The target is a bacterial NAD(P)-binding domain-containing protein.

Target sequence: MTLPTGWLPEIGVIGTGRMGTRLAAMFARAGRRVILGSRDPRRAEAIVEALGVPRLHAGTYEDAASAPAVLPALFLRDELIQHLEALRGHLSGKLLIDISNPFNDDYSDFLTPWDGSSAELLQQQFPEARIVGAFKNVWSEVFDRPLFDGVTSDVLVTGDDELAKQAFLNLAADTPFRYLDAGPLRNSRTVERLTLLTGRLGRQLDIYPTMNWRLLGQTVKAA

Starting nanobody, numbered sequentially along the chain: EVQLVESGGGLVQPGGSLRLSCAASDYISSLFLLGWYRQAPGKGREFVAAIWSDESTNYADSVKGRFTISRDNSKNTVYLQMNSLRAEDTAVYYCAAISLRGDPSVYWGQGTQVTVSS

Folding the sequences together gives this model.
């Protein structure tokens, strides 16, 4: 990987799949310095060349993990934990942005029990990292056209480390979503499982996979 | 698989205009990005312009204000309108696409020559 002198990444995205490529592009277009990491550096290089975004560079998983914020875009069932274990030396003190949902093979249910979450499993496995759950409620296709008739939709953000959540919100500035602090990391149990309901409603209403939530409300003044 | 075919290149005088076309073999509304790159003799390939799935656009600094990218979904075609052409715009122009419908894939056209000279 060849970077300009003095260039320092702000976020490393691990994986060149559908979510990883979209998120790397989104953060870089919003002005963040991004490394898109791959086990196959030539694949990441080809994608980054074609994207043509100035703040986006290709690298290895280890290159991406060198950033102060790391976003693994890998499935839990596809050895996410093993890949992070190989990178453990890079994770101490890092903001680790968990986007994973623990789907089974046919997406009909989760691998985690009702009193657990993918985010909590990762925090338990990597106590040296600062886990923030994000984008778990957003289908990858939403990133292709993120405004619904000019309206942003919501990203629900969970985490036990308030400074890590604020660091994530700062990184996400100027992206085309509204970010809501959804409380402690254990609320990932709800956010992850919301995707099962969202997927079912999306199919039932014939809007799958381009749907998301927007919490509507009105400010209520005391009488 | 997406096939891309560029056309519209040619010889033009400085200050002139050309419009390049890139016809795609798949619906361009399903592509994450369509873009133009160029390669001058003896140089590396460089970014020129891109249009994204949400219809937002990006341009290289060297072409801003002179080049406009657009698309026509009904014709499965992306265009590059090149105005106020200069000698340094001389290059082979390539169309590229990224599909994210499955595993991310990058496709390139074969290129069309643009020559700007008196």
């Amino acid at each position: 990987m060849t970077l300009p002198t003095g260039w320092l990444p702000e976020i490393g995205v691990i994986g060149t799949g559908r979510m990883g490529t979209r998120l790397a592009a989104m953060f870089a277009r919003a002005g963040r310095r991004v490394i898109l990491g791959s086990r196959d550096p030539r694949r990441a290089e080809a994608i980054v060349e074609a994207l043509g975004v100035p703040r986006l560079h290709a690298g290895t998983y280890e290159d991406a993990a060198s950033a102060p914020a790391v976003l693994p875009a890998l499935f839990l069932r596809d050895e996410l934990i093993q890949h992070l274990e190989a990178l453990r030396g890079h994770l101490s003190g890092k903001l680790l942005i968990d986007i994973s949902n623990p789907f089974n093979d046919d997406y009909s249910d989760f691998l985690t029990p009702w009193d657990g979450s993918s985010a909590e499993l990762l925090q338990q496995q990597f106590p040296e990292a600062r886990i923030v759950g994000a984008f778990k409620n957003v289908w990858s296709e939403v990133f292709d056209r993120p405004l619904f008739d000019g309206v942003t939709s919501d990203v629900l953000v969970t985490g036990d480390d308030e400074l890590a959540k604020q660091a994530f919100l700062n990184l996400a500035a100027d992206t085309p979503f509204r970010y809501l602090d959804a409380g402690p990391l254990r609320n990932s149990r709800t956010v992850e499982r919301l995707t099962l309901l969202t997927g079912r409603l999306g199919r039932q209403l014939d809007i799958y996979p381009t749907m998301n939530w927007r919490l509507l409300g009105q400010t209520v003044k005391a009488a | 698989e997406v096939q891309l075919v560029e056309s519209g290149g040619g010889l033009v005088q400085p200050g002139g205009s050309l419009r390049l076309s890139c016809a795609a073999s798949d619906y361009i509304s399903s592509l994450f990005l369509l873009g133009w790159y160029r390669q001058a003799p003896g140089k590396g390939r460089e970014f020129v312009a891109a249009i994204w799935s949400d219809e937002s656009t990006n341009y290289a600094d060297s072409v801003k204000g002179r080049f406009t990218i657009s698309r026509d979904n009904s014709k499965n075609t992306v265009y590059l309108q090149m105005n106020s052409l200069r000698a340094e715009d001389t290059a082979v122009y390539y169309c590229a696409a990224i599909s994210l419908r499955g595993d991310p894939s990058v496709y390139w056209g074969q290129g069309t020559q643009v020559t700007v000279s008196s």

All structures were computed rather than measured, and each edit's effect was judged from how favorably a prediction rated the interface.

## Step 1: L33I

Leu33, in the binder's CDR1, packed against target Leu51. L33I scored above the starting design and became the parent. Ile33 kept that contact, while binder Ile98 gained target Ile47 and binder Pro104 gained target Arg18. The β-branched side chain may have helped settle the neighboring CDR3.

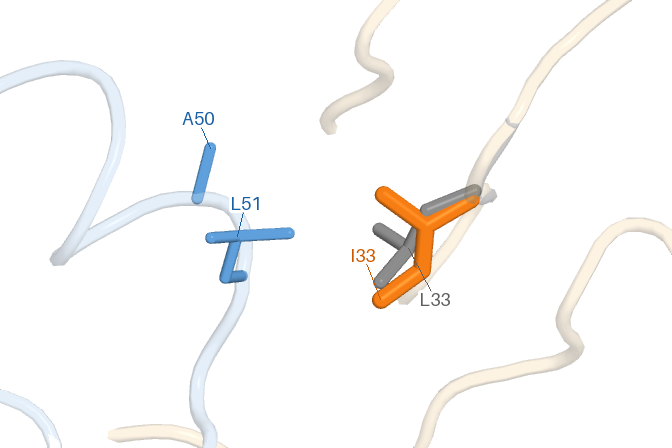
L33I beside target Ala50 and Leu51, with the old side chain gray, the new one orange and target residues blue. These views use one predicted model apiece and draw its polar contacts as dashes; the discussion ignores those that don't recur across predictions.

## Step 2: S105T

Ser105 in CDR3 had no consistent contact with the target. S105T was predicted to be neutral, and the parent stayed. Threonine made no steady contact either, so its extra methyl probably had little to act on.

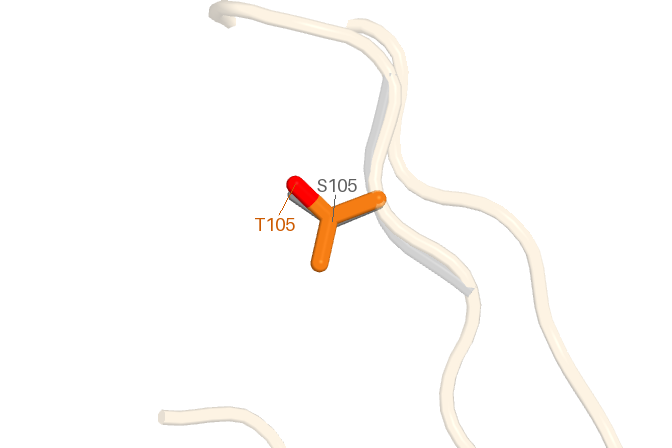
S105T, with no target residue near enough to draw.

## Step 3: D54Y, E55N

In CDR2, Asp54 shared a backbone hydrogen bond with target Asp144 and lay against target Arg145, which Glu55 only grazed. The pair scored far below the parent. No reliable pose emerged, leaving the cause uncertain, though removing two acids beside an arginine may have cost electrostatic attraction.

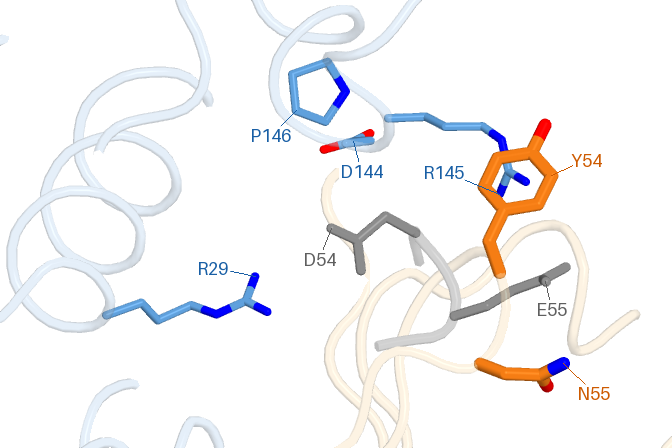
D54Y and E55N, laid onto the parent's pose, near target Arg29, Asp144 and Arg145.

## Step 4: S53T, D54G, E55W, N58D

Ser53 hydrogen-bonded to target Asp144 and Arg145, Asp54 touched both, and Glu55 and Asn58 brushed target Arg145 and Arg29, respectively. These CDR2 edits were predicted to be strongly deleterious. The binder could not be placed with confidence. The same two acids were gone again, but no single edit could be blamed.

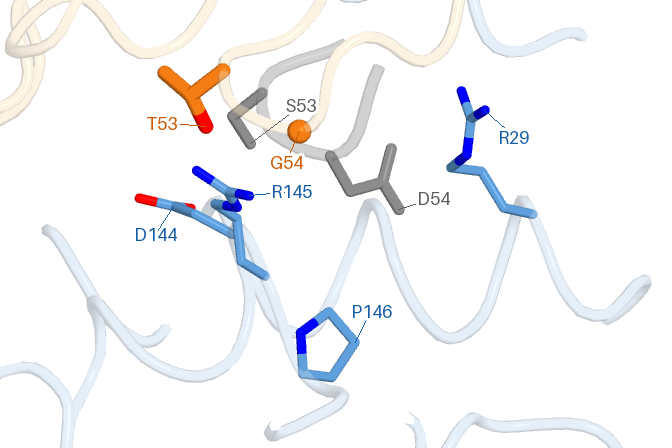
D54G and S53T near target Arg29, Asp144 and Arg145.

## Step 5: W52Q

Trp52 in CDR2 lay across target Ala25, Arg29, Leu51 and Val53. W52Q fell far below the parent and gave no dependable pose. An indole can cover aliphatic side chains and an arginine's stalk at once, which the smaller, polar glutamine presumably could not.

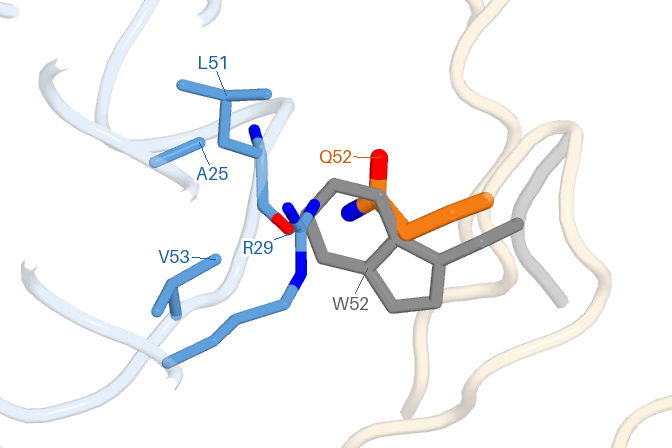
W52Q with target Ala25, Arg29, Leu51 and Val53.

## Step 6: D54N, E55D, L100F, G102N

Asp54 and Glu55 sat by the target's Asp144 and Arg145. In CDR3, Leu100 packed against target Thr21 and Arg22, and Gly102 skimmed target Arg18. The variant scored far below the parent.

Yet Asn54 kept its backbone bond, Asp55 formed a salt bridge with Arg145, Phe100 retained the packing, and both Phe100 and Asn102 made backbone hydrogen bonds to Arg18. Binder Ile98 lost target Ile47, but the contacts hardly explained so large a drop.

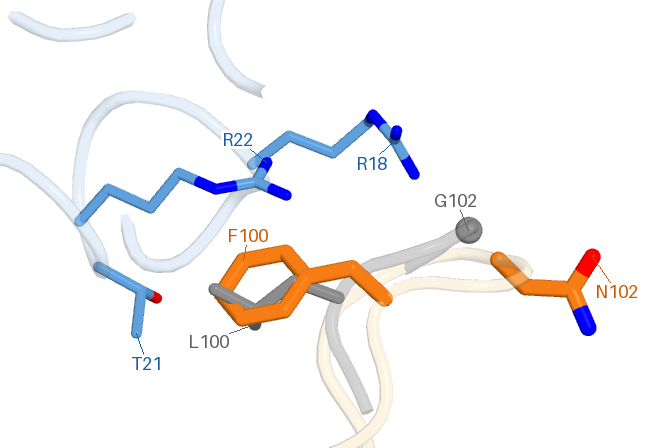
L100F and G102N by target Arg18, Thr21 and Arg22.

## Step 7: P104W

Pro104 in CDR3 rested on target Thr16, Gly17 and Arg18, and its backbone hydrogen-bonded to target Arg43. P104W was predicted to be severely deleterious. With no trustworthy pose, I could only infer that the loop missed proline's rigidity or lacked room for an indole.

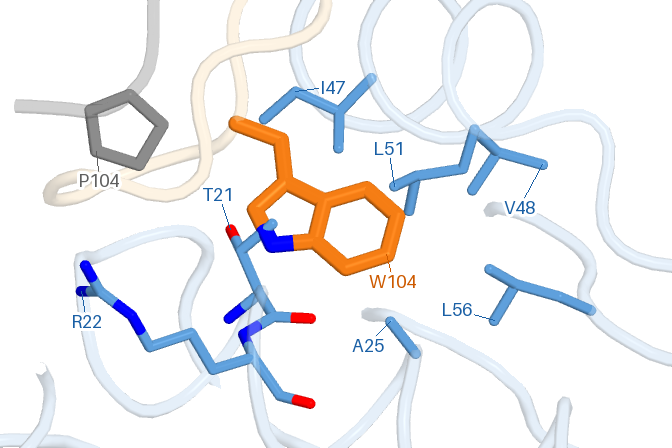
P104W, laid onto the parent's pose, near target Thr21, Arg22, Ile47 and Leu51.

## Step 8: F32L, S53V, S56T, D103T

Phe32 in CDR1 packed against target Arg22, Ala25, Leu51 and Asp144. Ser53 hydrogen-bonded to target Asp144 and Arg145, and Ser56 to target Arg29, while Asp103 grazed target Arg43. Together the edits scored well below the parent, a large loss.

Leu32 made only glancing contacts, and Val53 lacked the hydroxyl's bond to Asp144, while the threonines behaved like their predecessors. Binder Asp54 traded its backbone bond for a salt bridge with Arg29, and binder Leu100 lost target Thr21. Losing the aromatic packing was a plausible cause, though not an isolated one.

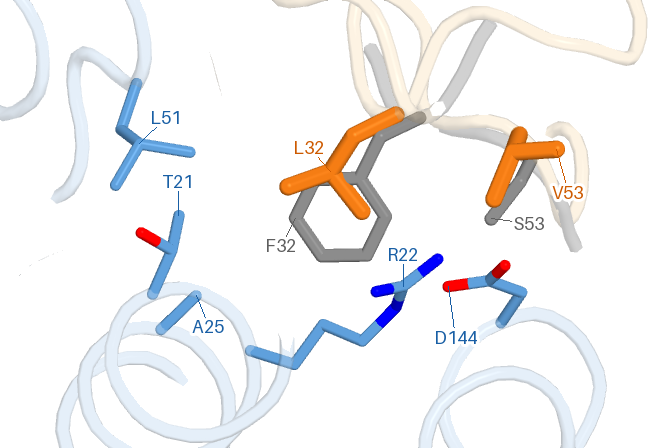
F32L and S53V with target Arg22, Ala25, Leu51 and Asp144.

## Step 9: L100A, G102R

Leu100 covered target Thr21 and Arg22, and Gly102 was at the edge of target Arg18. The prediction for this pair was strongly deleterious. Ala100 made a backbone hydrogen bond to Arg22 but lost the packing, and Arg102 scarcely reached Arg18. Lost nonpolar surface, positive charge near target arginines, or both may have been responsible.

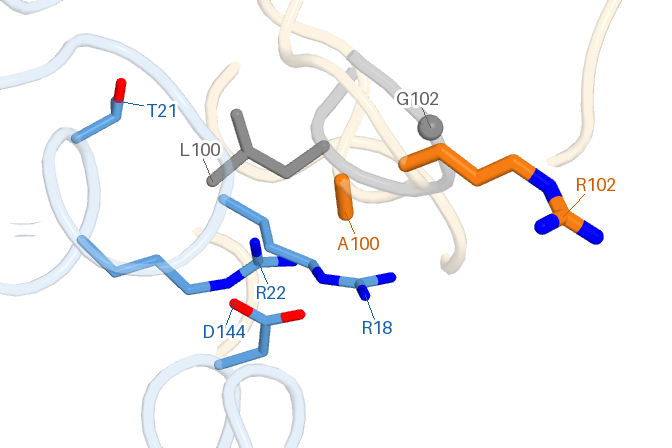
L100A and G102R near target Arg18, Thr21 and Arg22.

## Step 10: G102Y

Gly102, which just brushed target Arg18, was next changed alone. G102Y scored level with the parent and was not kept. Tyrosine was equally marginal against Arg18, suggesting room for bulk but little for it to grip.

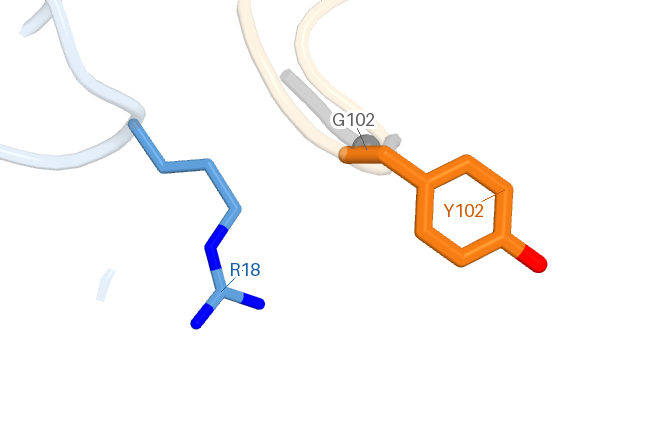
G102Y beside target Arg18.

## Step 11: F32I, S53R, I98M, D103Y

Phe32 and CDR3's Ile98 both packed on target Leu51, with Ile98 also covering target Ile47 and Ala50. Ser53 bonded to target Asp144 and Arg145, and Asp103 skimmed target Arg43. The set scored far below the parent. No convincing pose was found; the missing ring at 32 and a new positive charge near Arg145 were both suspects.

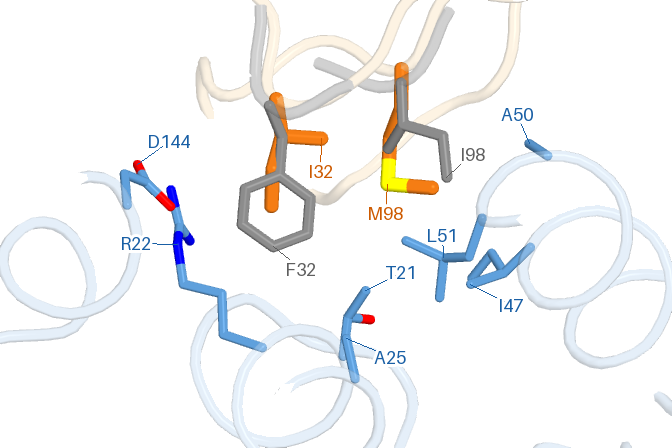
I98M and F32I near target Arg22, Ile47, Ala50 and Leu51.

## Step 12: S53A, E55D, I98L, D103E

Ser53's hydroxyl bonded to target Asp144's backbone, and Ile98 touched target Ile47, Ala50 and Leu51. Glu55 and Asp103 only grazed target Arg145 and Arg43, respectively. The combination was predicted to be beneficial and became the parent.

Asp55 and Glu103 each formed a salt bridge with the nearby arginine. Ala53 gave up the hydroxyl bond but kept its packing and its backbone bond to Arg145, while Leu98 retained only Leu51. Better-matched acid lengths may have outweighed these losses, although Asp55's bridge had not rescued step 6.

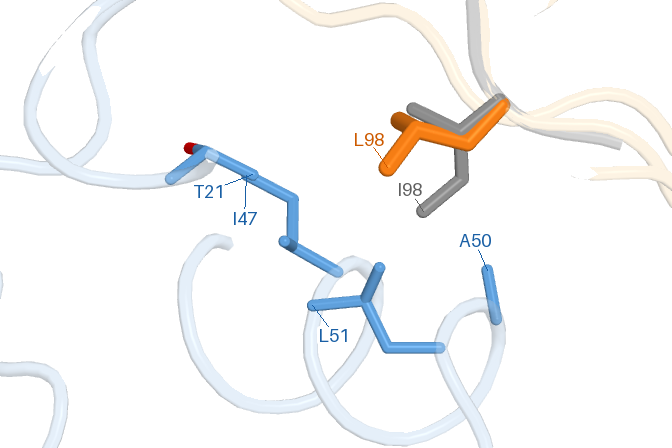
I98L among target Thr21, Ile47, Ala50 and Leu51.

## Step 13: P104Q

In this parent, Pro104 lay against target Gly17 and bonded through its backbone to target Arg43. P104Q scored far lower. Glutamine preserved both contacts, but binder Glu103 lost its salt bridge with Arg43. Along with the tryptophan result, this suggested that proline held the loop in a useful shape.

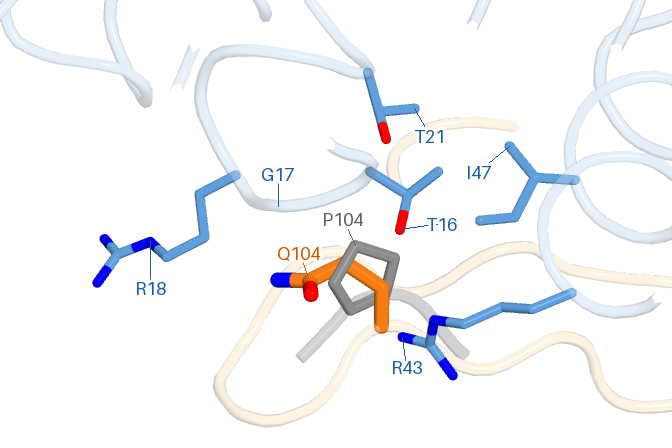
P104Q near target Gly17, Arg18 and Arg43.

## Step 14: S56G, S99D

Ser56 in CDR2 hydrogen-bonded to target Arg29, whereas Ser99 in CDR3 had no steady partner. The pair scored above the parent and replaced it. Gly56 nearly let go of Arg29, which formed a salt bridge with binder Asp54 instead, and Asp99 made no lasting contact. Glycine may have made room for that pairing, or the added acid may have suited this arginine-rich face; the edits were not tested separately.

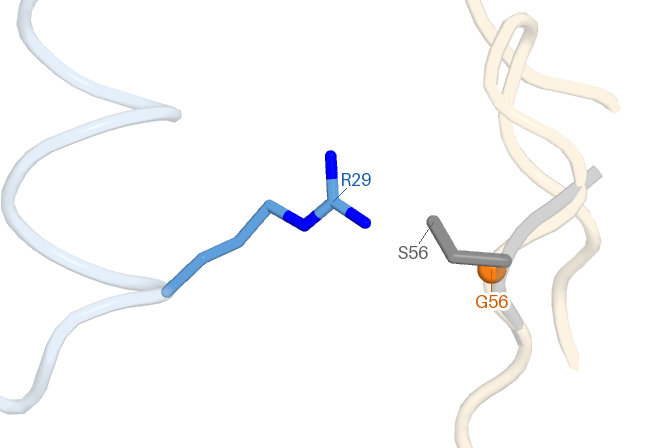
S56G beside target Arg29.

## Step 15: F32S, A53N, G56D, L100F

Phe32 filled its site among target Arg22, Ala25, Leu51 and Asp144. Ala53 contacted target Asp144 and Arg145, Gly56 brushed target Arg29, and Leu100 lay on target Thr21 and Arg22. These edits were predicted to be highly deleterious.

Ser32 kept just a faint touch on Asp144, and Asn53 stopped packing there. Binder Asp54 lost its backbone bond and Asp55 its salt bridge. Asp56 paired with Arg29, Phe100 kept leucine's contacts and Pro104 gained Thr21, but these apparently could not offset a vacated aromatic site and a loosened CDR2.

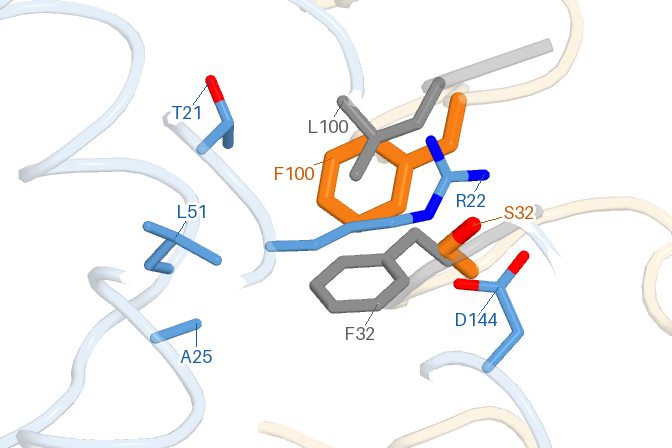
L100F and F32S with target Thr21, Arg22, Ala25, Leu51 and Asp144.

## Step 16: G56I, L100I, G102N, P104R

Gly56 and Gly102 lightly touched target Arg29 and Arg18, respectively. Leu100 packed on target Thr21 and Arg22, and Pro104 contacted target Gly17, Arg18 and Arg43. The variant ended far below the parent, without a credible pose. Replacing the proline had been costly twice on its own and may have sufficed here.

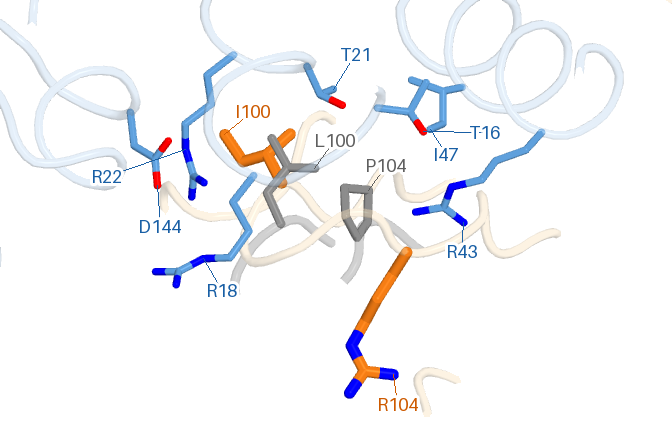
L100I and P104R, laid onto the parent's pose, near target Arg18, Thr21, Arg22 and Arg43.

## Step 17: G102E

Gly102 still sat at the fringe of target Arg18. G102E was predicted to be neutral, so the parent stood. Glutamate barely reached the arginine and formed no salt bridge, suggesting that opposite charge also needed suitable geometry.

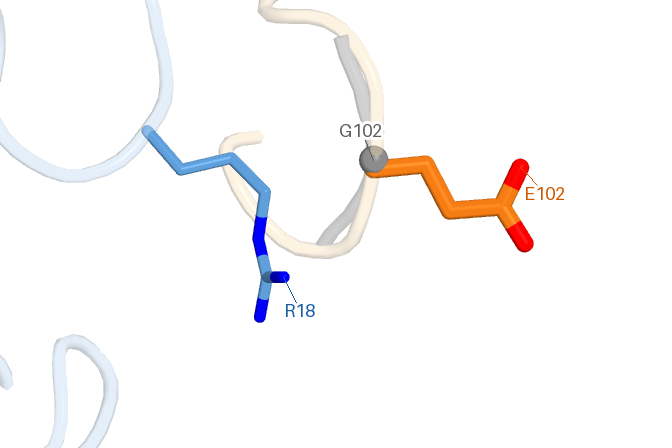
G102E beside target Arg18.

## What the predictions favor

The best design came from step 14 and scored far above the start, with a confidently predicted interface. It carried L33I, S53A, E55D, S56G, I98L, S99D and D103E.

Final sequence: EVQLVESGGGLVQPGGSLRLSCAASDYISSLFILGWYRQAPGKGREFVAAIWADDGTNYADSVKGRFTISRDNSKNTVYLQMNSLRAEDTAVYYCAALDLRGEPSVYWGQGTQVTVSS

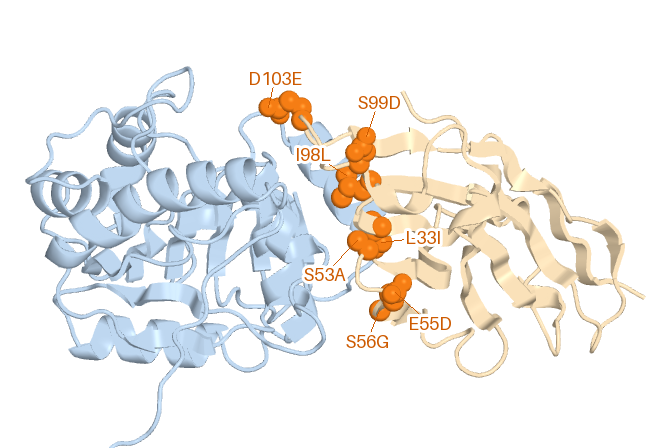
The final complex, with the target pale blue, the binder pale orange and side chains that differ from the start as orange spheres.

The predictions favor nonpolar cover over the target's helical patch around Ala25 and Leu51: aromatic Trp52 and Phe32, aliphatic Ile33 and Leu98, and Leu100 on target Thr21 and Arg22. The evidence is cleanest for Trp52, since Phe32 and Leu100 were only changed alongside other residues. Framework Tyr37, Arg45 and Trp108 gather around target Glu49, but went untested.

At the rim, the models favor binder acids that reach target arginines: Asp54 to Arg29, Asp55 to Arg145 and Glu103 to Arg43. Small residues at 53 and 56 accompany these pairings, and Pro104 appears to hold CDR3 in place. Positions 102 and 105 tolerated the single edits tried, without gain. The changes to avoid are shrinking the aromatic anchors, replacing Pro104 and stripping the CDR2 acids, and extra polar contacts should not be expected to make up for them.